Scientist: The target is the UPF0235 protein MTH_637 from Methanothermobacter thermautotrophicus: MITMDCLREVGDDLLVNIEVSPASGKFGIPSYNEWRKRIEVKIHSPPQKGKANREIIKEFSETFGRDVEIVSGQKSRQKTIRIQGMGRDLFLKLVSEKFGLEIP

The starting binder is a nanobody: EVQLVESGGGVVQPGGSLRLSCAASGFTFSERDLYWYRQAAGIERELIAAINTDGDTKYVDSVKGRFTISRDNSENTMYLQMNSLRAEDTGLYYCATENNDIDSGNYFYWGQGTLVTVSS

Predicted complex (target, then binder):
């Protein structure tokens, strides 16, 4: 059994490992990649400096109603974000409700 | 600079075996997923095997049970053990790794390829 954990609670906050696909139409969180152990995130922004990060912060903040920052991978498709005041169970509920995503 | 150098190709009879190597430099090898692609004449490159940073592997159906991908992080080298070779396995074999730069339109770094010929 492969242990898959794209989420880590740190204090009152949640760290989320994502993989970003730029220029993919509208923002979405369509799937979890079990092989890469990252939540797949589609963004509208093209692959141009700084645009992906601004869209990710905006869209995640709006989706979860929390402050969001990118804590690693600023120039990488593979990023870790921090969602303030968020727990694992609420995150999983929200992504399931809003995007139909199920993470095992 | 990222470099990938394949070796181990050659001429082999059907049913034979070859072991390909991919020597890598210019990136943190243990932190990257790695891939073997092959290209037969007149056909686009096709993914045949992949290995992630945890050592999990994937194969296309045509090579399952015959080919084994592996990695040695201490030597910065990936391998492809090819057994029970068939004429259809003839082609140029490339190793590849992802370019994770979100601002780049190029998704992969590629080696130059090593030729495998299965003579019938």
């Amino acid at each position: 059994m492969i242990t898959m954990d794209c989420l880590r609670e740190v204090g009152d906050d949640l760290l989320v490992n994502i993989e970003v696909s730029p220029a993919s139409g509208k923002f979405g969180i369509p799937s979890y990649n079990e092989w890469r152990k990252r939540i797949e995130v589609k963004i509208h922004s093209p692959p141009q400096k700084g645009k992906a990060n601004r869209e990710i912060i905006k869209e995640f903040s709006e989706t979860f109603g929390r402050d969001v920052e990118i804590v690693s991978g600023q120039k990488s498709r593979q990023k870790t974000i921090r969602i303030q005041g968020m727990g694992r169970d609420l995150f999983l509920k929200l992504v399931s409700e809003k995007f139909g995503l199920e993470i095992p | 600079e990222v470099q990938l150098v394949e070796s181990g190709g050659g001429v082999v009879q059907p049913g034979g075996s070859l072991r390909l190597s991919c020597a890598a430099s210019g990136f943190t090898f243990s932190e990257r997923d790695l891939y073997w692609y092959r290209q037969a004449a007149g056909i686009e490159r096709e993914l045949i095997a992949a290995i992630n940073t945890d050592g999990d592997t994937k194969y296309v159906d045509s090579v399952k049970g015959r080919f084994t991908i592996s990695r040695d992080n201490s030597e910065n080298t990936m391998y492809l053990q090819m057994n029970s070779l068939r004429a259809e396995d003839t082609g140029l074999y490339y190793c590849a790794t992802e370019n994770n730069d979100i601002d780049s339109g190029n998704y992969f770094y590629w080696g130059q390829g090593t030729l495998v010929t299965v003579s019938s």

With each chain numbered sequentially, where is the site?

Colleague: It lies mostly on target loops, including W35, R36 and K37, the prolines P22 and P47, and the stretch from K75 to K79. All structures and binding outcomes here are computed, and none has been checked by experiment.

Scientist: The first design changes the binder's CDR3: I to Y at position 102, D to W at 103 and Y to D at 107. What happens?

Colleague: The starting nanobody has no reliable placement on the target, so its contacts are unknown. These changes are predicted to diminish binding, and the placement stays uncertain.

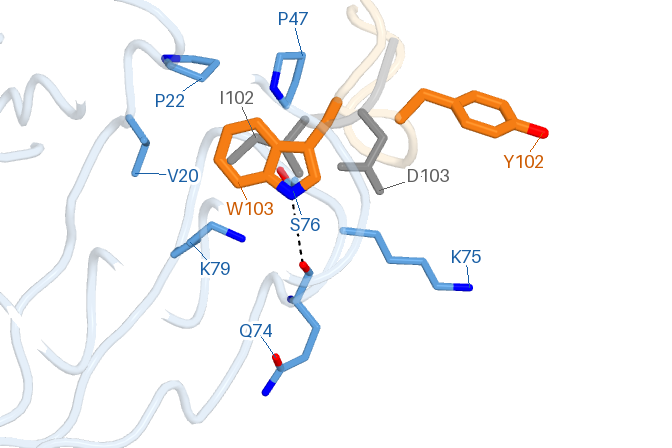
I to Y at position 102 and D to W at 103 near target P22, P47 and K75, with old side chains gray, new ones orange and target residues blue. The close-ups each come from a single predicted structure, whose polar contacts are dashed; a bond that most other predictions lack is treated as absent in the text.

Scientist: What about D to Y at position 56, in CDR2, with I to H at 102?

Colleague: Predicted binding is about the same. The starting design remains the parent sequence, the best so far, on which changes are made.

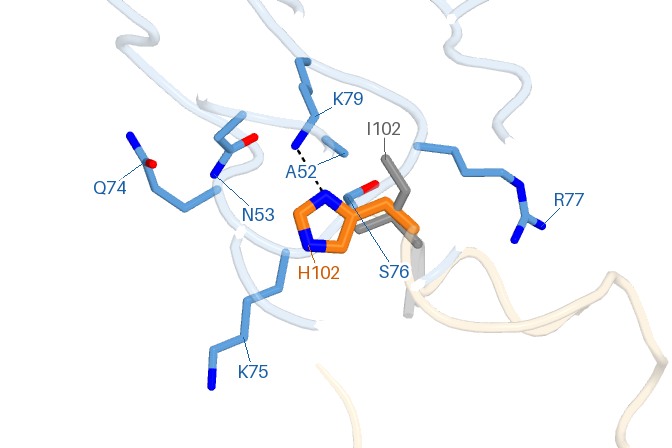
I to H at position 102, near target K75, S76 and R77.

Scientist: And D to V at position 54, removing a CDR2 charge?

Colleague: That is predicted to be harmless, but it offers no gain and is not kept.

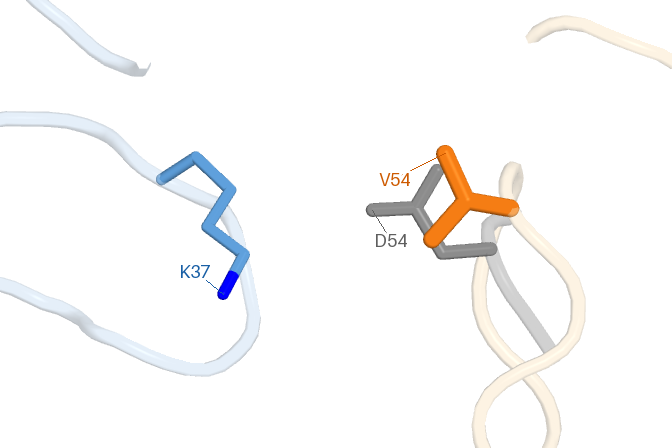
D to V at position 54, beside target K37.

Scientist: Suppose CDR2 gains bulk, with A to W at position 50?

Colleague: Tryptophan is predicted to be harmful, though no trustworthy contacts show why.

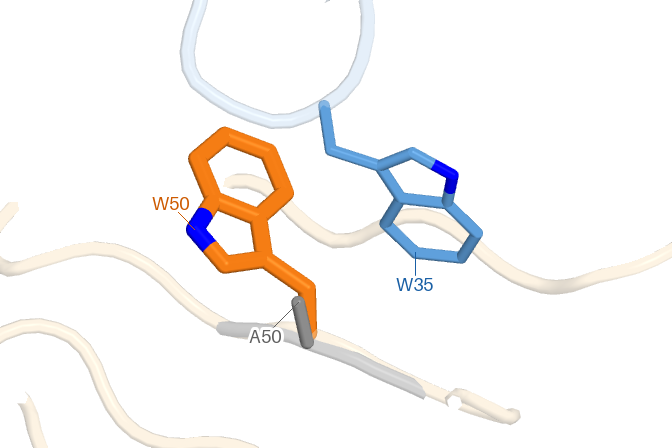
A to W at position 50 near target W35, with the old binder overlaid on the new pose.

Scientist: How about D to E at position 56 with N to D at 106?

Colleague: The pair leaves predicted binding essentially unchanged, so the parent sequence stands.

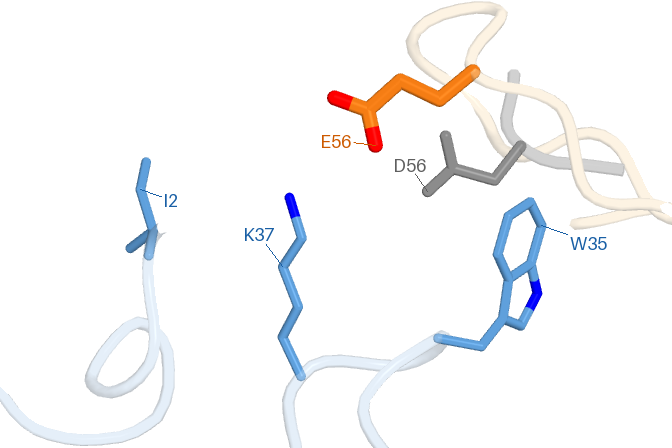
D to E at position 56, near target W35 and K37.

Scientist: Next come D to W at position 33, in CDR1, K to F at 58 and I to T at 102.

Colleague: Together they are predicted to destabilize the complex, whose arrangement remains unclear.

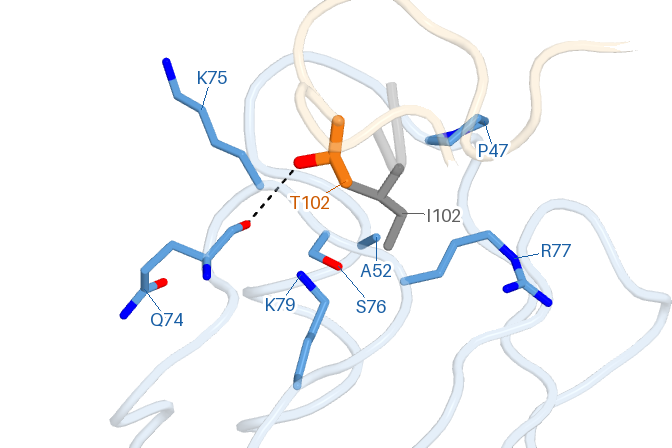
I to T at position 102, near target P47, K75 and R77.

Scientist: And A to T at position 50, D to E at 54 and D to W at 101?

Colleague: This combination is predicted to diminish binding, with no single change identifiable as the cause.

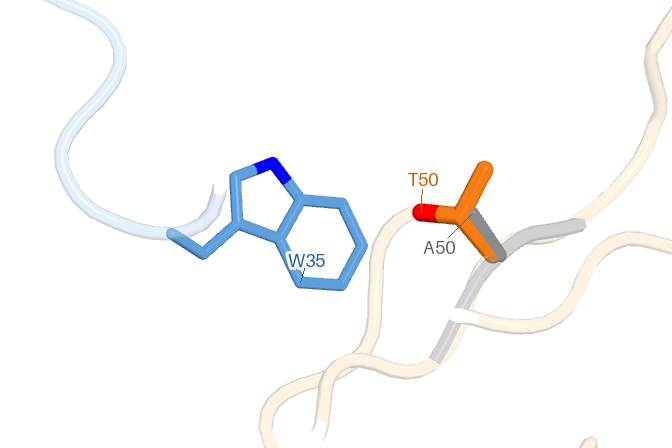
A to T at position 50 near target W35, with the old binder overlaid on the new pose.

Scientist: What of A to I at position 50, N to Y at 52 and D to F at 103?

Colleague: These larger, more hydrophobic side chains are predicted to be harmful as a set. The nanobody still cannot be placed reliably.

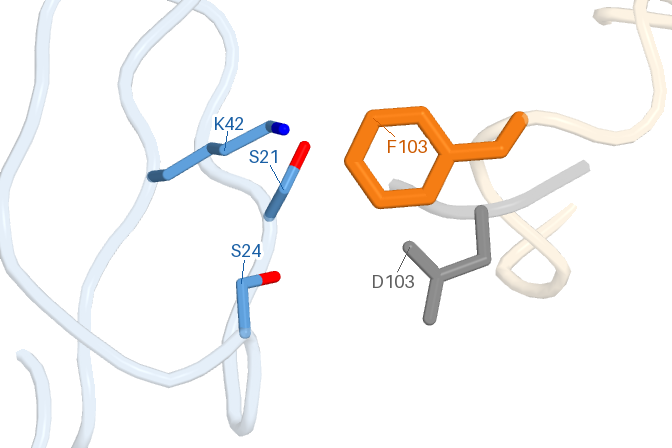
D to F at position 103 near target S21, S24 and K42, with the old binder overlaid on the new pose.

Scientist: Now take E to L at position 31, D to E at 56 and N to L at 100.

Colleague: They are predicted to boost binding slightly, and all three enter the parent sequence. A credible pose emerges: binder L100 rests against target Q78 and forms a backbone-to-backbone hydrogen bond with R77. Binder E56 grazes target W35, while L31 has no consistent partner. L100 looks the likeliest contributor, though it is not tested alone.

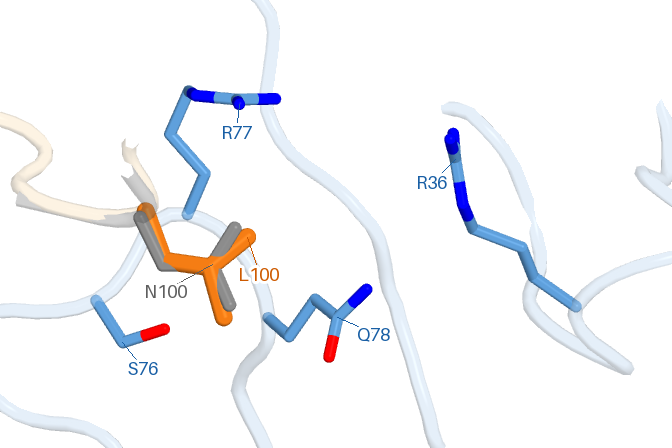
N to L at position 100, near target S76, R77 and Q78.

Scientist: Binder Y107 only brushes target S21, P22 and R77. What does Y to R at position 107 do?

Colleague: It is predicted to stabilize the complex and is carried forward. The local contacts don't explain this, since R107 sits near target R77, another positive charge. Elsewhere, binder E56 gains a salt bridge with target K37, which might contribute.

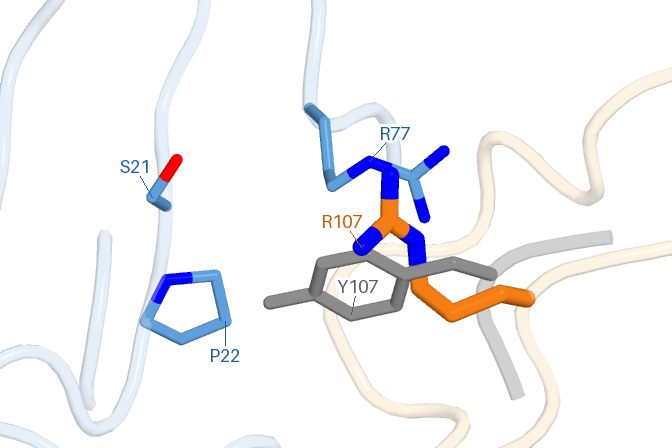
Y to R at position 107, near target S21, P22 and R77.

Scientist: And N to E at position 106, where the asparagine makes no lasting contact?

Colleague: Predicted binding hardly moves, and the change is dropped. Binder E56 loses its bridge to target K37, while E106 just reaches target R77. That bridge may therefore matter little, or its loss may be offset.

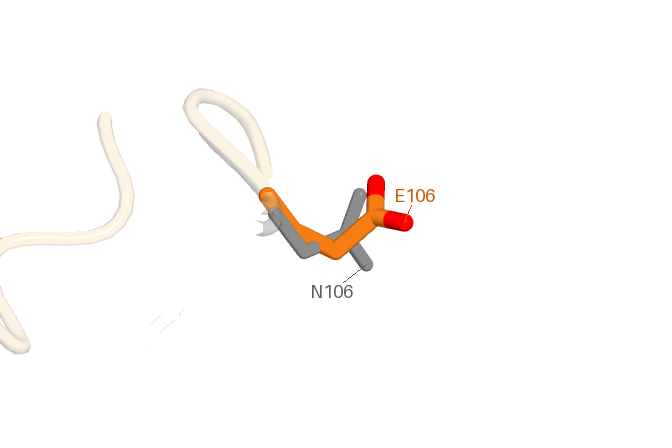
N to E at position 106, with no target residue close enough to draw.

Scientist: Binder R32 has no steady partner, and R107 neighbors target R77. What about R to N at position 32 with R to Y at 107?

Colleague: That is predicted to diminish binding sharply, and the pose becomes unreliable again. The result fits a preference for arginine at 107, although losing R32 may also count.

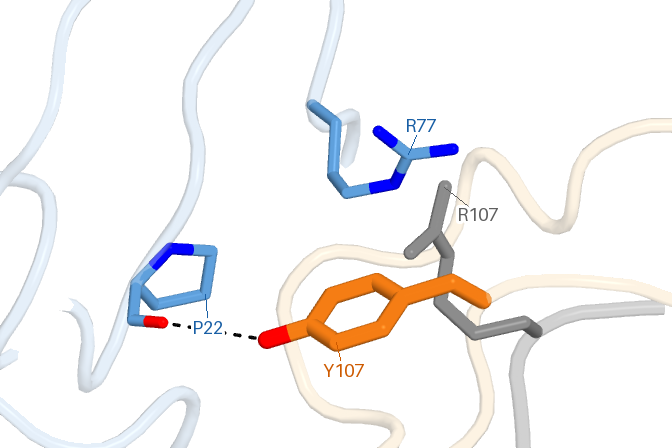
R to Y at position 107, near target P22 and R77.

Scientist: Consider D to L at position 33 and T to I at 53. Binder D33 hydrogen-bonds to target W35 and forms a salt bridge with R36, while T53 has no regular contact.

Colleague: The pair is predicted to boost binding greatly and joins the parent sequence. L33 lies against target W35 and R36, and I53 against K37. Binder I102 and D103 also gain packing with target P47, although binder Y35 loses its hydrogen bond to R36. The tryptophan ring and the hydrocarbon stems of arginine and lysine plausibly suit nonpolar partners, but the credit cannot be divided between the changes.

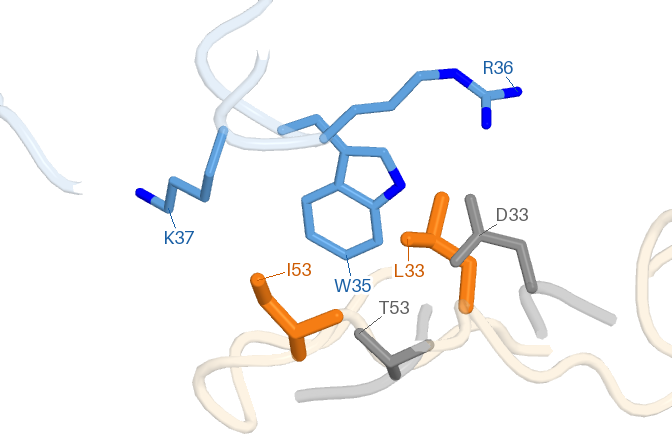
D to L at position 33 and T to I at 53, beside target W35, R36 and K37.

Scientist: What about L to T at position 100 and I to Q at 102? L100 meets target Q78 and hydrogen-bonds through its backbone to S76 and R77. I102 nestles among target V20, P22, P47 and K75 through R77, with a backbone bond to K75.

Colleague: This design is predicted to be very harmful. T100 keeps the same partners. Q102 retains the backbone bond and adds a hydrogen bond to target K79, but leaves V20, P22 and P47. Binder L33 and I53 also lose their packing with target W35 and K37, respectively. The new polar contact probably cannot replace the lost hydrophobic ones.

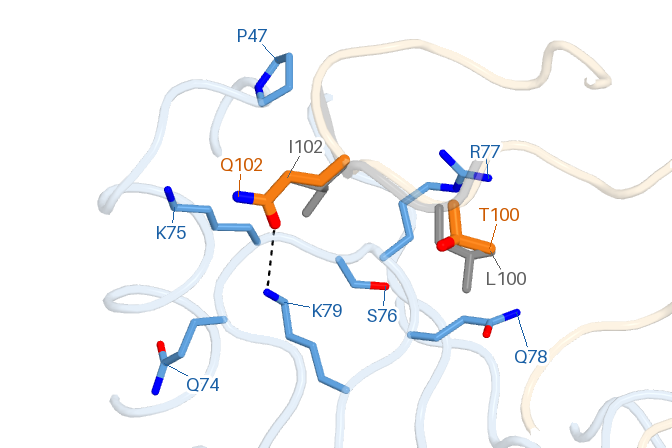
L to T at position 100 and I to Q at 102, near target P47, Q78 and K79.

Scientist: And L to F at position 100 alone, where leucine leans on target Q78?

Colleague: Phenylalanine is predicted to destabilize the complex. It keeps leucine's contacts, but binder I102 loses its packing with target V20, as does D103 with P47. The larger ring may nudge the rest of CDR3 out of place.

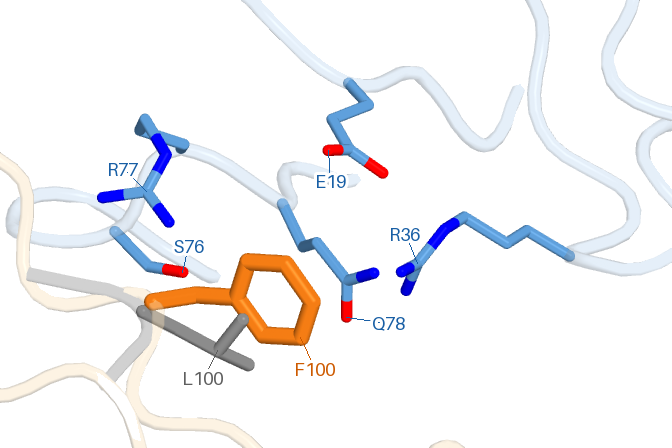
L to F at position 100, near target R36, R77 and Q78.

Scientist: Take L to E at position 31, L to D at 33 and E to D at 98. L31 skims target Q78, L33 contacts W35 and R36, and E98 forms a salt bridge with R36.

Colleague: These changes are predicted to diminish binding. Both aspartates pair with target R36, and D33 still meets W35, but binder I53 slips off target K37 and I102 off P22. Extra charge pairing apparently fails to repay that packing, though the three effects are entangled.

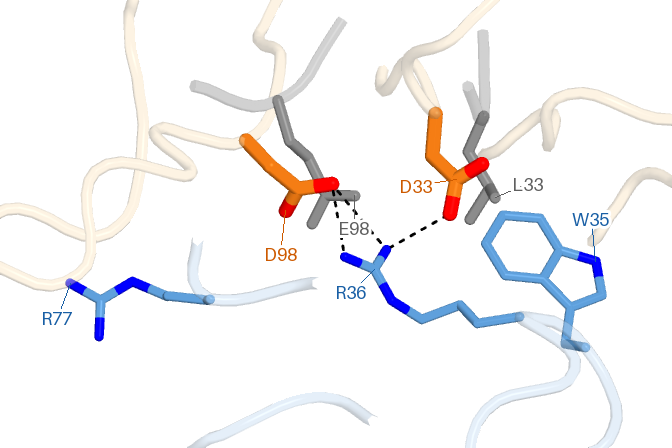
L to D at position 33 and E to D at 98, near target W35, R36 and R77.

Scientist: What happens with I to Q at position 53 and I to K at 102? The first isoleucine touches target K37, the second the patch around V20, P22 and P47.

Colleague: They are predicted to destabilize the complex severely. Q53 hydrogen-bonds to the backbone of target R36 instead. K102 keeps target P47 and K75 and bonds to the Q74 backbone, but loses V20 and P22 and approaches the positive K79. Reduced packing and charge repulsion are both plausible causes.

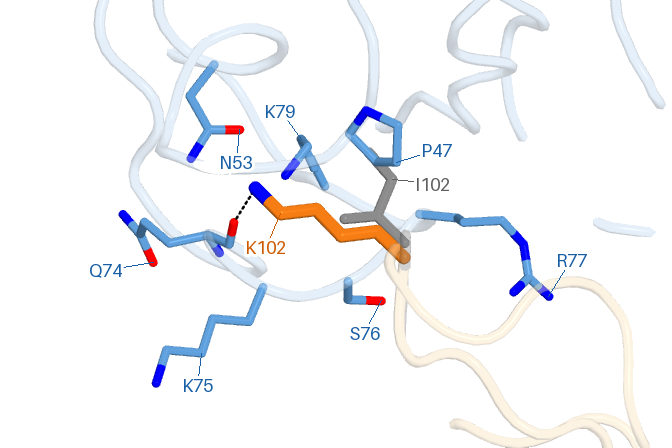
I to K at position 102, near target P47, Q74, K75 and K79.

Scientist: How about E to D at position 56, K to L at 58 and E to W at 98? E56 and E98 form salt bridges with target K37 and R36, respectively, and K58 lies against W35.

Colleague: The set is predicted to be highly harmful, leaving no dependable pose. Replacing the acidic partner of target R36 with a bulky ring is one possible cause, but any of the three could contribute.

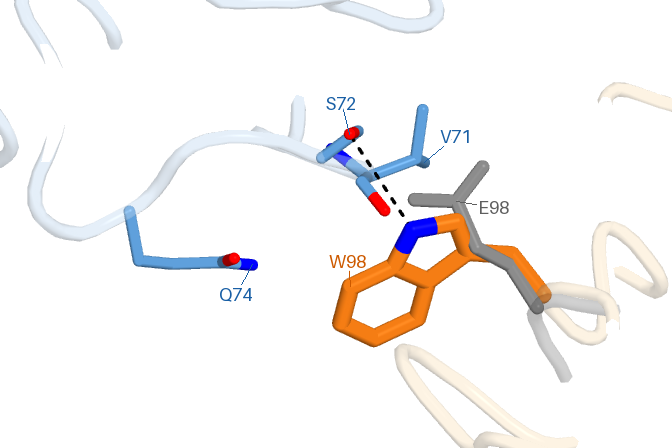
E to W at position 98 near target V71, S72 and Q74, with the old binder overlaid on the new pose.

Scientist: And I to A at position 51, D to R at 54 and N to E at 106? I51 and N106 lightly touch target W35 and R77, respectively. D54 forms a salt bridge with target K37 but sits near the acidic D5.

Colleague: Together they are predicted to diminish binding. A51 and E106 remain peripheral. R54 hydrogen-bonds to the backbones of target E34 and W35 but puts positive charge beside K37, which loses its salt bridges to binder positions 54 and 56 and its packing with I53. The charge reversal is the likeliest cause, though it is not isolated.

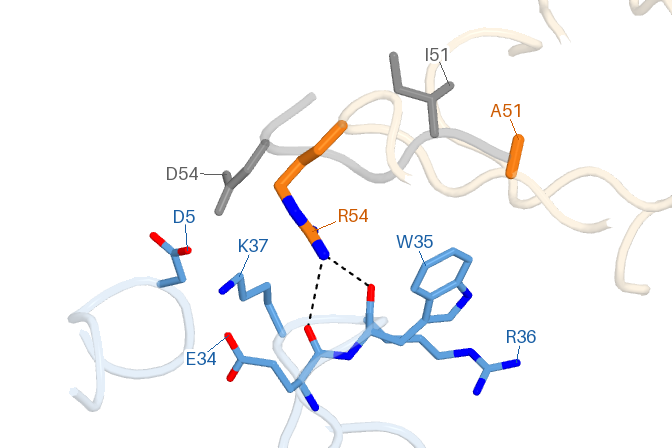
D to R at position 54 and I to A at 51, near target D5, E34, W35 and K37.

Scientist: Which design comes out best overall?

Colleague: The one carrying L31, L33, I53, E56, L100 and R107. These changes are predicted to boost binding greatly over the start, with moderate confidence in the modelled interface. Its sequence is: EVQLVESGGGVVQPGGSLRLSCAASGFTFSLRLLYWYRQAAGIERELIAAINIDGETKYVDSVKGRFTISRDNSENTMYLQMNSLRAEDTGLYYCATENLDIDSGNRFYWGQGTLVTVSS

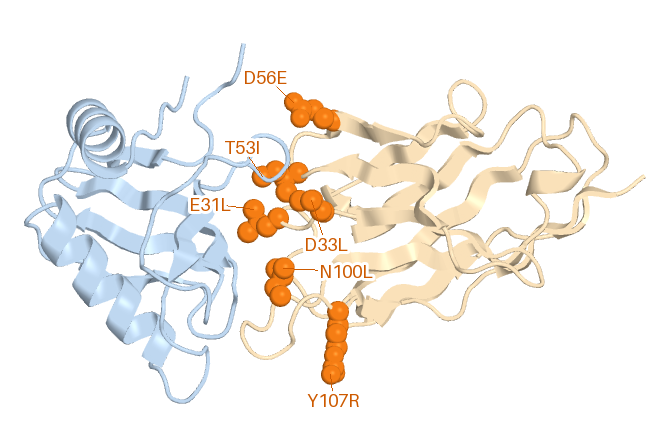
The whole final complex, with the target pale blue, the binder pale orange and side chains that differ from the start as orange spheres.

Scientist: So what does this target want from a binder?

Colleague: The predictions favor aliphatic side chains in two areas. Binder L33 and I53 cover the target loop from W35 to K37, with N52 and K58 also against W35. In CDR3, L100 and I102 make backbone bonds along target K75 to R77, while their side chains meet Q78 and the V20, P22 and P47 patch, respectively. Acidic residues complement this packing, binder E98 pairing with target R36, and D54 and E56 with K37. Arginine is favored over tyrosine at 107, for unclear reasons.

The predictions argue against phenylalanine at 100 and, in the starting sequence, tryptophan at 50. Less certainly, since those changes come in groups, they disfavor polar replacements at 33, 53 and 102, positive charge at 54 and a bulky ring at 98.